Our target was an MmpS family transport accessory protein from Streptomyces. The site lay across its beta strands and their adjoining loops, a surface rich in serine, threonine and other small residues.

The target sequence was: MRYEVTGTAESVSIAYSTWQDGDQSTSQVTARSLPWTKEVTAKGFMKGATLGVTLGESGGEVACSVIVDDQPPRRATASGAFATATCSGS

We began with this nanobody of 118 residues: QVQLVETGGGLVQAGGSLRLSCATSGFTFDVYIGGWYRQAPGKERELVASINFNGDTYYADSVKGRFTISRDNAKNTISLEMNSLKPDDTAVYYCNIRPFPNFGEQNWGQGTQVTVSS

Backbone model:
Amino acid sequence: MRYEVTGTAESVSIAYSTWQDGDQSTSQVTARSLPWTKEVTAKGFMKGATLGVTLGESGGEVACSVIVDDQPPRRATASGAFATATCSGS
Amino acid sequence: QVQLVETGGGLVQAGGSLRLSCATSGFTFDVYIGGWYRQAPGKERELVASINFNGDTYYADSVKGRFTISRDNAKNTISLEMNSLKPDDTAVYYCNIRPFPNFGEQNWGQGTQVTVSS
Repeated sequence: MRYEVTGTAESVSIAYSTWQDGDQSTSQVTARSLPWTKEVTAKGFMKGATLGVTLGESGGEVACSVIVDDQPPRRATASGAFATATCSGS
Repeated sequence: QVQLVETGGGLVQAGGSLRLSCATSGFTFDVYIGGWYRQAPGKERELVASINFNGDTYYADSVKGRFTISRDNAKNTISLEMNSLKPDDTAVYYCNIRPFPNFGEQNWGQGTQVTVSS
């Protein structure tokens, strides 16, 4: 599966679901440029795969996408300072 | 269940200081957005300060330089240090969290009154 974050924002804060030995965890990163992508191997159930994005003080526009195999992407958008977007793969 | 309890409110003279504390319990979130909001009588609830899951902070223009938001995940607290208080800061102050995976899920405390007299 793949996480994608696109848009015009200068930097964004990203949180996303990962899996370690079948256990679900949360990872975070500050992306200083867009687009940002991350490929993740999900173990077990695909439910609960989530990508959250928060815009910084400078605002801008952002879109998150969760792509699971051949399924249509799950998308959400946000704009403005400190706005959030959340995408789930289920 | 997520529970938020605000403390530290009270009556203070203009120019004084207060420190609000928000005790959080009932969750094991590693990633959340924390915030303090306030509502004066007859006004809409407004964001005062927020702290992102990466530690970045935001302040309303009316409180910049006077208020400081912080959090201590080891103590499960979110705090608001308020300095140089003005009568216009009089309001009920609410703690808020928005936990990953659903940042749209807002969790509120019951509020603590802050009254600033001239």

Every structure and binding outcome here was computed, not measured. In each round, a script mutated the best binder so far, which we'll call the template.

## Round 1

The first mutations were V to A at position 31 and N to F at position 54. The binder's V31, in CDR1, lay against target T26, while its N54, in CDR2, hydrogen-bonded to target S13.

The variant ranked far worse and could not be placed reliably on the target. Alanine has less reach than valine, and a phenyl ring cannot replace that hydrogen bond, so either may have hurt.

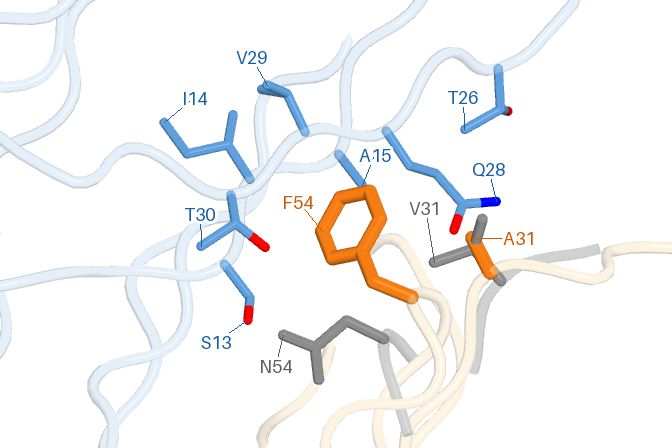
N to F at position 54 and V to A at position 31, with old side chains gray, new ones orange, and target residues, including S13 and T26, blue. The close-ups each come from a single predicted structure, whose polar contacts are dashed; only those that persist from model to model count as bonds in the text.

## Round 2

Next came F to L at position 53 and Y to D at position 58, both in CDR2. The phenylalanine had covered target S13, I14, A15 and Q28, and the tyrosine had met target F82.

Together they were predicted to impair binding severely, and no dependable complex emerged. Losing two rings probably removed useful packing surface.

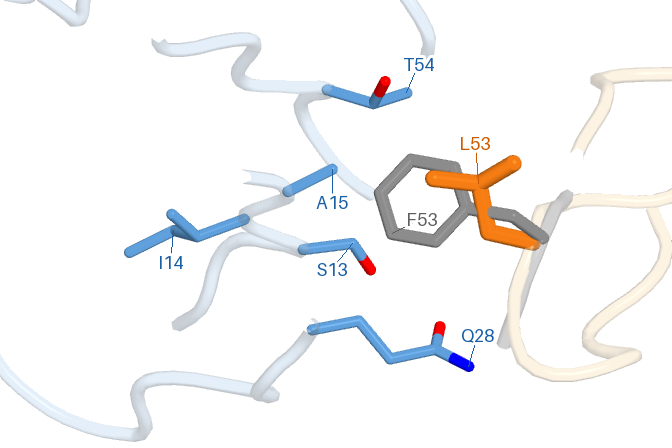
F to L at position 53, overlaid on the template's pose near target S13, I14, A15 and Q28.

## Round 3

This round paired T to L at position 57 with F to K at position 103. The threonine only grazed target F82, whereas the phenylalanine, in CDR3, rested on target G52 and T84.

The pair ranked much worse, leaving the binder's placement uncertain. Glycine exposes a flat patch of strand, which plausibly suited a ring better than a charged lysine.

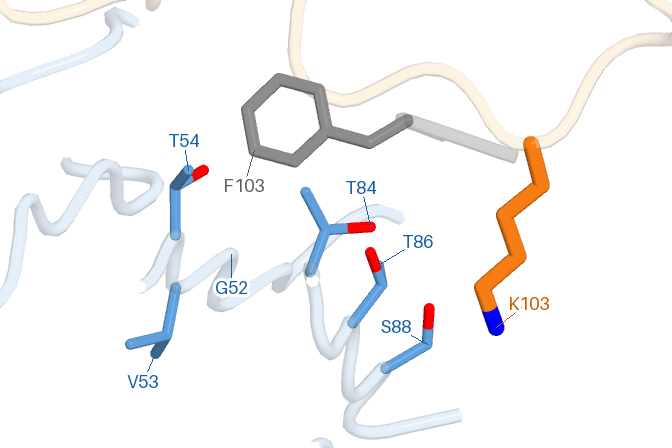
F to K at position 103, superimposed on the template's pose beside target G52 and T84.

## Round 4

Three mutations arrived together: N to Y at position 54, P to L at position 101 and F to H at position 103. The asparagine had bonded to target S13, the proline had touched target T50, and the phenylalanine had covered target G52 and T84.

Predicted binding was greatly impaired. With no trustworthy model of the complex, we couldn't trace the loss to any one contact.

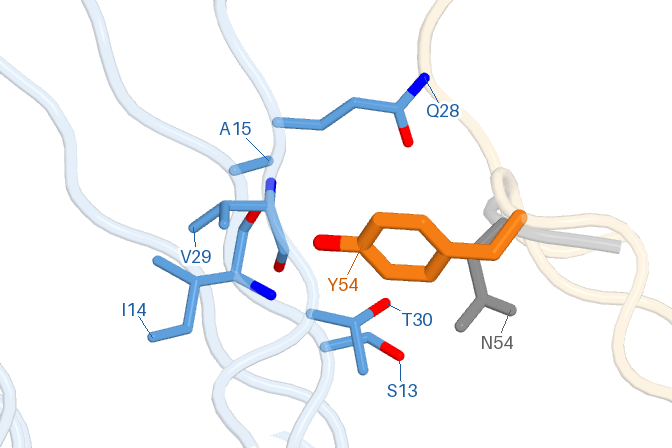
N to Y at position 54, set onto the template's pose near target S13, Q28 and T30.

## Round 5

Here we had N to M at position 52, F to Y at position 100 and F to W at position 103. On the target, the asparagine contacted T54, the first phenylalanine spanned A15, Y16, T26 and T50, and the second met G52 and T84.

This design ranked far worse and found no convincing fit. Both CDR3 positions stayed aromatic, so perhaps the larger side chains fitted poorly, though the methionine could equally have been responsible.

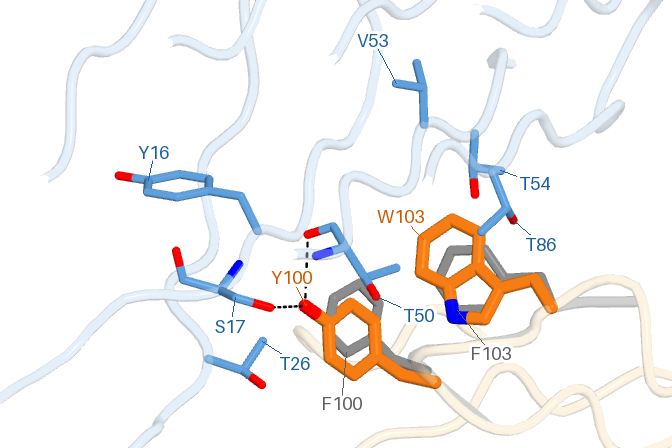
F to Y at position 100 and F to W at position 103, with target Y16, T26, T50 and T54.

## Round 6

The script then made N to H at position 52 and P to A at position 101, replacing residues that leaned on target T54 and T50, respectively.

The result ranked worse, and its contacts were too uncertain to read. Histidine may have crowded CDR2, or losing proline may have loosened CDR3.

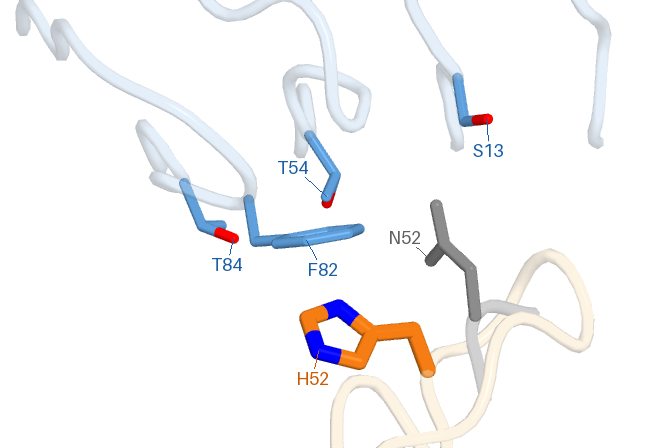
N to H at position 52, near target T54 and F82.

## Round 7

This round combined N to A at position 52, Y to L at position 58 and E to Y at position 105. The asparagine sat against target T54 and the old tyrosine against target F82; the glutamate had no lasting contact.

The combination ranked better and became the template. Binder A52 now met target F82, and binder L58 touched target E57 and F82, while the new tyrosine found no steady partner. Elsewhere, binder I33, S50 and N54 gained packing against target T54, F82 and S13, respectively. Smaller nonpolar side chains may have let CDR2 settle around the target's ring, although no mutation was tested alone.

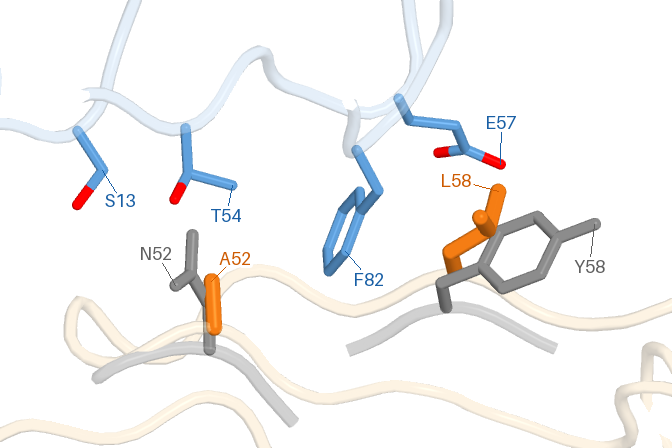
Y to L at position 58 and N to A at position 52, with target T54, E57 and F82.

## Round 8

Two tyrosines came next: I to Y at position 33 and F to Y at position 53. The isoleucine had touched target T54, and the phenylalanine target S13, I14, A15 and Q28.

These were predicted to impair binding sharply, with no reliable arrangement of the two proteins. One possibility is that a ring at position 33 was too bulky, but the contacts couldn't settle it.

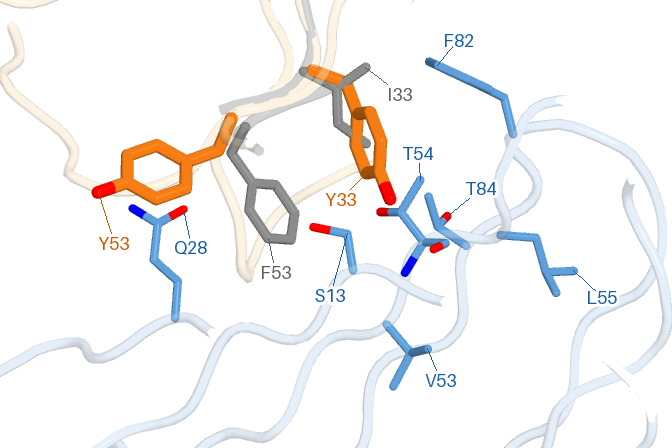
F to Y at position 53 and I to Y at position 33, overlaid on the template's pose near target S13, T54 and F82.

## Round 9

Now consider D to S at position 30 and N to T at position 54. The aspartate had no consistent partner. The asparagine, in this template, lay against target S13 and hydrogen-bonded to target T30.

Predicted binding improved, and both mutations were carried forward. Binder T54 both packed against target S13 and hydrogen-bonded to it, while binder S30 made no stable contact. Threonine's short, branched side chain may have held its hydroxyl conveniently close to S13, though an indirect effect from position 30 remained possible.

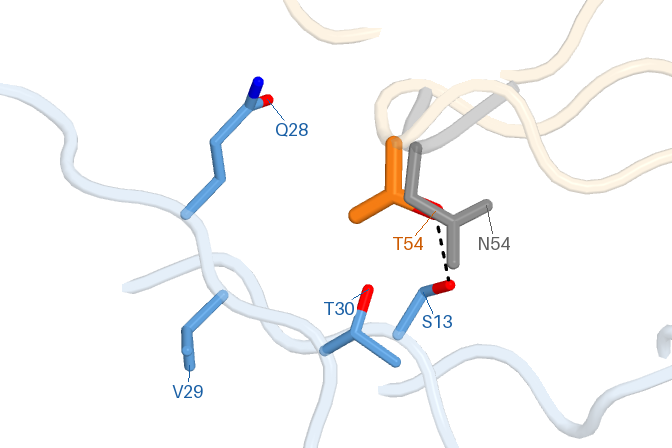
N to T at position 54, beside target S13, V29 and T30.

## Round 10

The mutations were F to L at position 53, L to T at position 58 and P to A at position 101. The phenylalanine had covered target S13 through A15 and Q28, with a backbone hydrogen bond to Q28. The leucine had touched target E57, A81 and F82, and the proline target T50.

The variant ranked far worse, without a credible docked structure. All three side chains shrank, probably thinning the packing across the site.

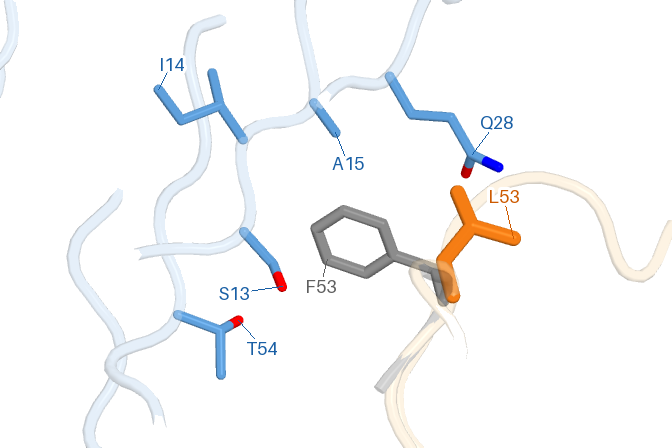
F to L at position 53, placed on the template's pose by target S13, A15 and Q28.

## Round 11

Next were T to N at position 54, R to L at position 98 and Y to R at position 105. The threonine had bonded to target S13, the arginine had brushed target F82 and T84, and the tyrosine had no regular contact.

A much worse ranking followed, with the complex unresolved. Asparagine had been tolerated in earlier templates, so the two CDR3 mutations may have contributed, perhaps by reshaping that loop.

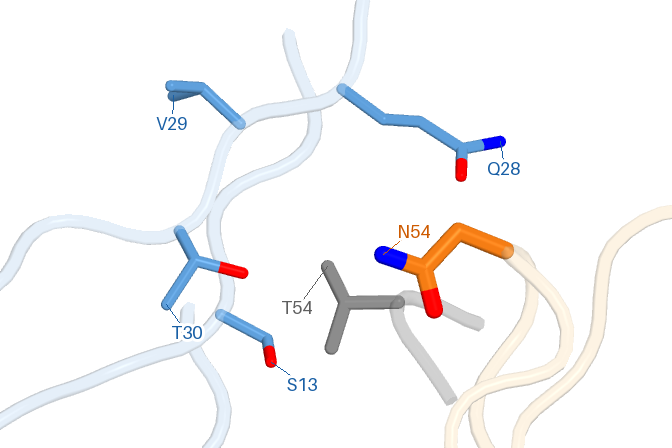
T to N at position 54, with target S13, Q28 and T30.

## Round 12

This round brought F to Y at position 53 and D to F at position 56. The old phenylalanine lay over target S13 through A15 and Q28, while the aspartate scarcely reached target S13 and F82.

The pair ranked better, giving us a new template. Binder Y53 kept the packing on target S13 through A15 and traded Q28 for target T54, hydrogen-bonding to that threonine and to the backbone of S13. Binder F56 spread across target S11, V12, T30, G56 and F82. Both the polar bonds and the broader packing plausibly helped. Tyrosine could evidently fit at position 53, which pointed toward position 33 as the trouble in round 8.

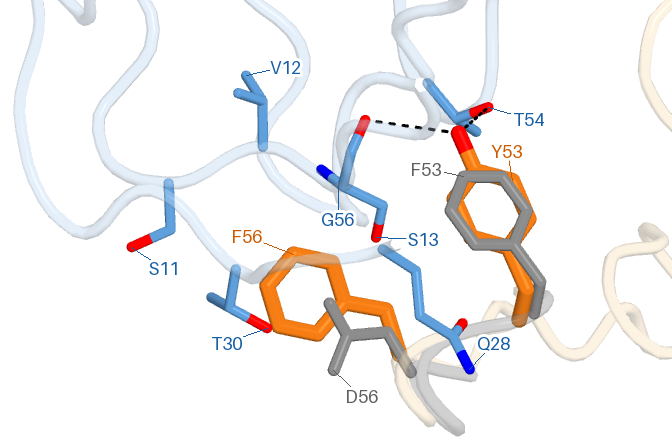
F to Y at position 53 and D to F at position 56, among target S11, V12, S13, T30 and T54.

## Round 13

Then came A to N at position 52 and T to F at position 54. The alanine touched target F82; the threonine met target V29 and hydrogen-bonded to target S13.

The mutations were predicted to impair binding heavily, and the binder had no well-defined placement. Both added bulk where space was probably tight, and one removed a bonding hydroxyl.

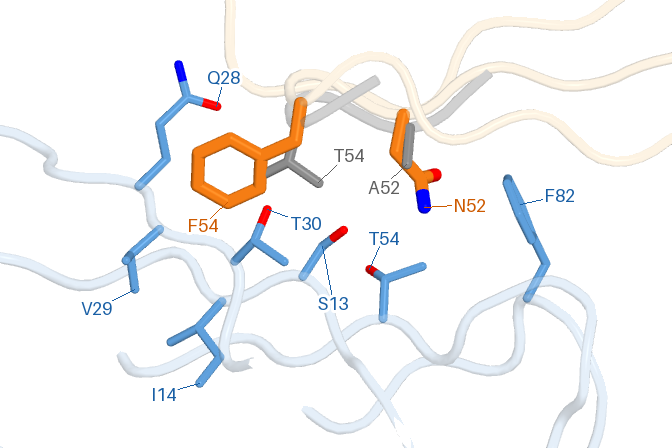
T to F at position 54 and A to N at position 52, superimposed on the template's pose near target S13, V29 and F82.

## Round 14

We next saw S to M at position 50, Y to N at position 53 and P to R at position 101. The serine contacted target F82, the tyrosine bridged target S13 and T54, and the proline met target T50.

This set ranked far worse and yielded no interpretable interface. Asparagine was likely too short to replace the tyrosine, and the two longer side chains may have clashed.

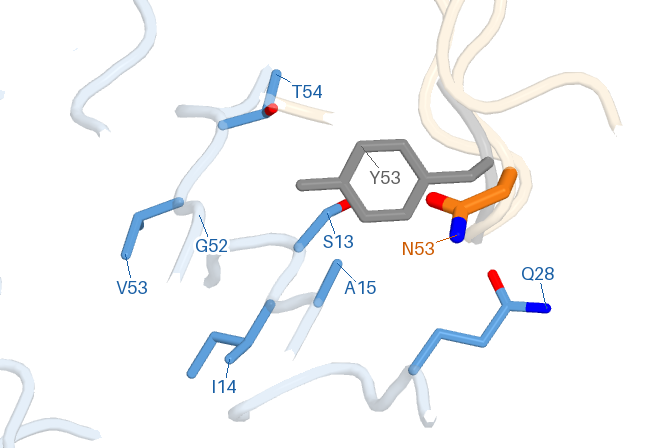
Y to N at position 53, set onto the template's pose beside target S13, A15 and T54.

## Round 15

The script tried S to K at position 50, Y to V at position 53 and T to L at position 57. The serine adjoined target F82, the tyrosine bonded to target S13 and T54, and the threonine skimmed target E57 and F82.

The design ranked much worse. Binder K50 and L57 kept their predecessors' partners, but binder V53 reached only target A15 and Q28, without the tyrosine's hydrogen bonds. Binder I33 also lost target T54 and F82. New contacts from the binder's own T54 to target S13, Q28 and T30 apparently didn't compensate, leaving the missing tyrosine as the likeliest cause.

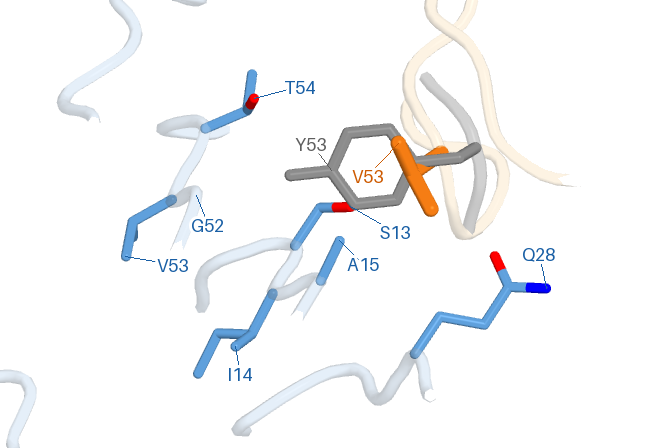
Y to V at position 53, with target S13, A15, Q28 and T54.

## Round 16

Here A to N at position 52 and T to F at position 54 were joined by F to G at position 56. On the target, the alanine had met F82, the threonine S13 and V29, and the phenylalanine S11, V12, T30, G56 and F82.

Predicted binding was badly impaired, with no secure fit. Removing the neighbouring ring did not rescue the pair from round 13, and probably cost packing of its own.

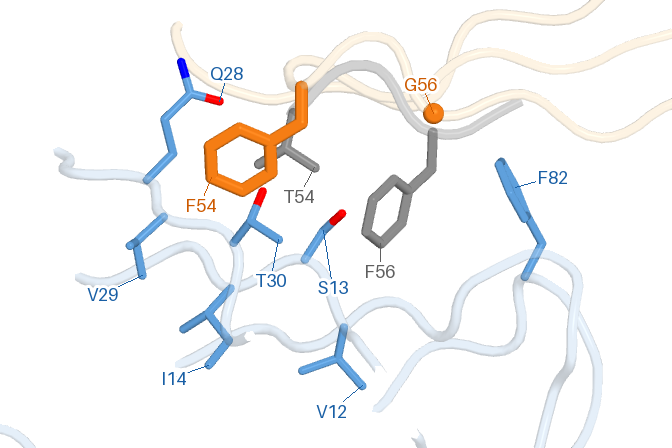
T to F at position 54 and F to G at position 56, overlaid on the template's pose near target V12, S13, T30 and F82.

## Round 17

This time it was I to M at position 33 and Y to N at position 53. The isoleucine rested on target T54 and F82, and the tyrosine on target S13 through A15 and T54.

The variant ranked far worse, and its orientation remained unclear. The loss of the ring again offered an explanation, though the more flexible methionine might also have mattered.

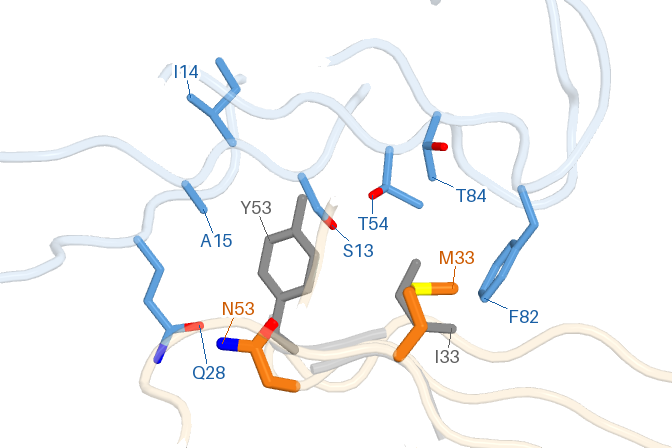
Y to N at position 53 and I to M at position 33, placed on the template's pose by target S13, T54 and F82.

## Round 18

The mutations here were F to D at position 56 and G to D at position 104. The phenylalanine had reached target S11, V12, T30, G56 and F82, while the glycine had no persistent contact.

They ranked worse, so the template stood. Binder D56 retained only target F82, and binder D104 just brushed target T84. Binder Y53 gained target Q28, but binder I33 lost target F82. This suggested that the ring at position 56 was useful, although the second aspartate may have shared the blame.

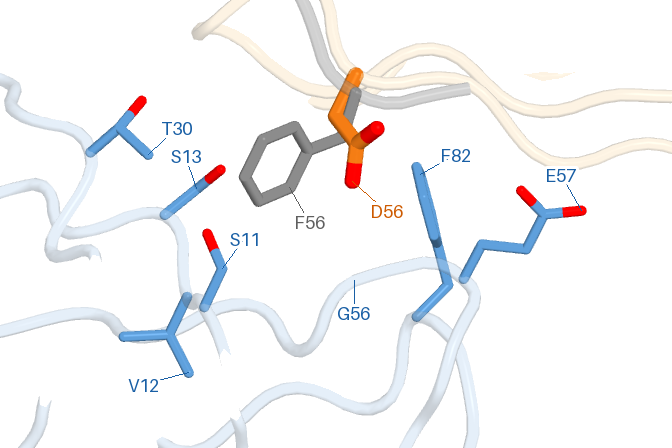
F to D at position 56, with target S11, V12, T30 and F82.

## The design and its lessons

The best design came from round 12 and also carried the mutations of rounds 7 and 9. It ranked far better than the start, with moderate confidence in its predicted interface.

Its sequence was: QVQLVETGGGLVQAGGSLRLSCATSGFTFSVYIGGWYRQAPGKERELVASIAYTGFTLYADSVKGRFTISRDNAKNTISLEMNSLKPDDTAVYYCNIRPFPNFGYQNWGQGTQVTVSS

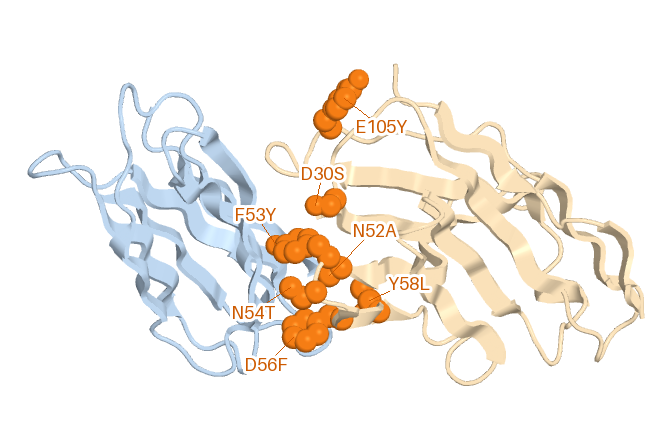
The whole final complex, with the target pale blue, the binder pale orange, and side chains that differ from the start as orange spheres.

So what did this target want? The predictions favored a CDR2 with aromatic rings spread over the target's small residues: tyrosine at position 53, bonding to target S13 and T54, and phenylalanine at 56. Between them, they favored a compact hydrogen-bonding threonine at 54. Around target F82, they preferred small side chains at binder positions 50 and 52 and aliphatic ones at 33 and 58.

Unchanged residues completed the modelled interface. Binder F100, P101 and F103 covered the strands around target A15, T50 and G52, binder V31 met target T26 and Q28, and the binder's framework K64 formed a salt bridge with target E57.

Because mutations always came in groups, the warnings are tentative. The predictions favored avoiding nonaromatic residues at binder position 53, rings at 33 or 54, larger side chains at 50 or 52, and replacements for the two phenylalanines and the proline with which CDR3 met the target.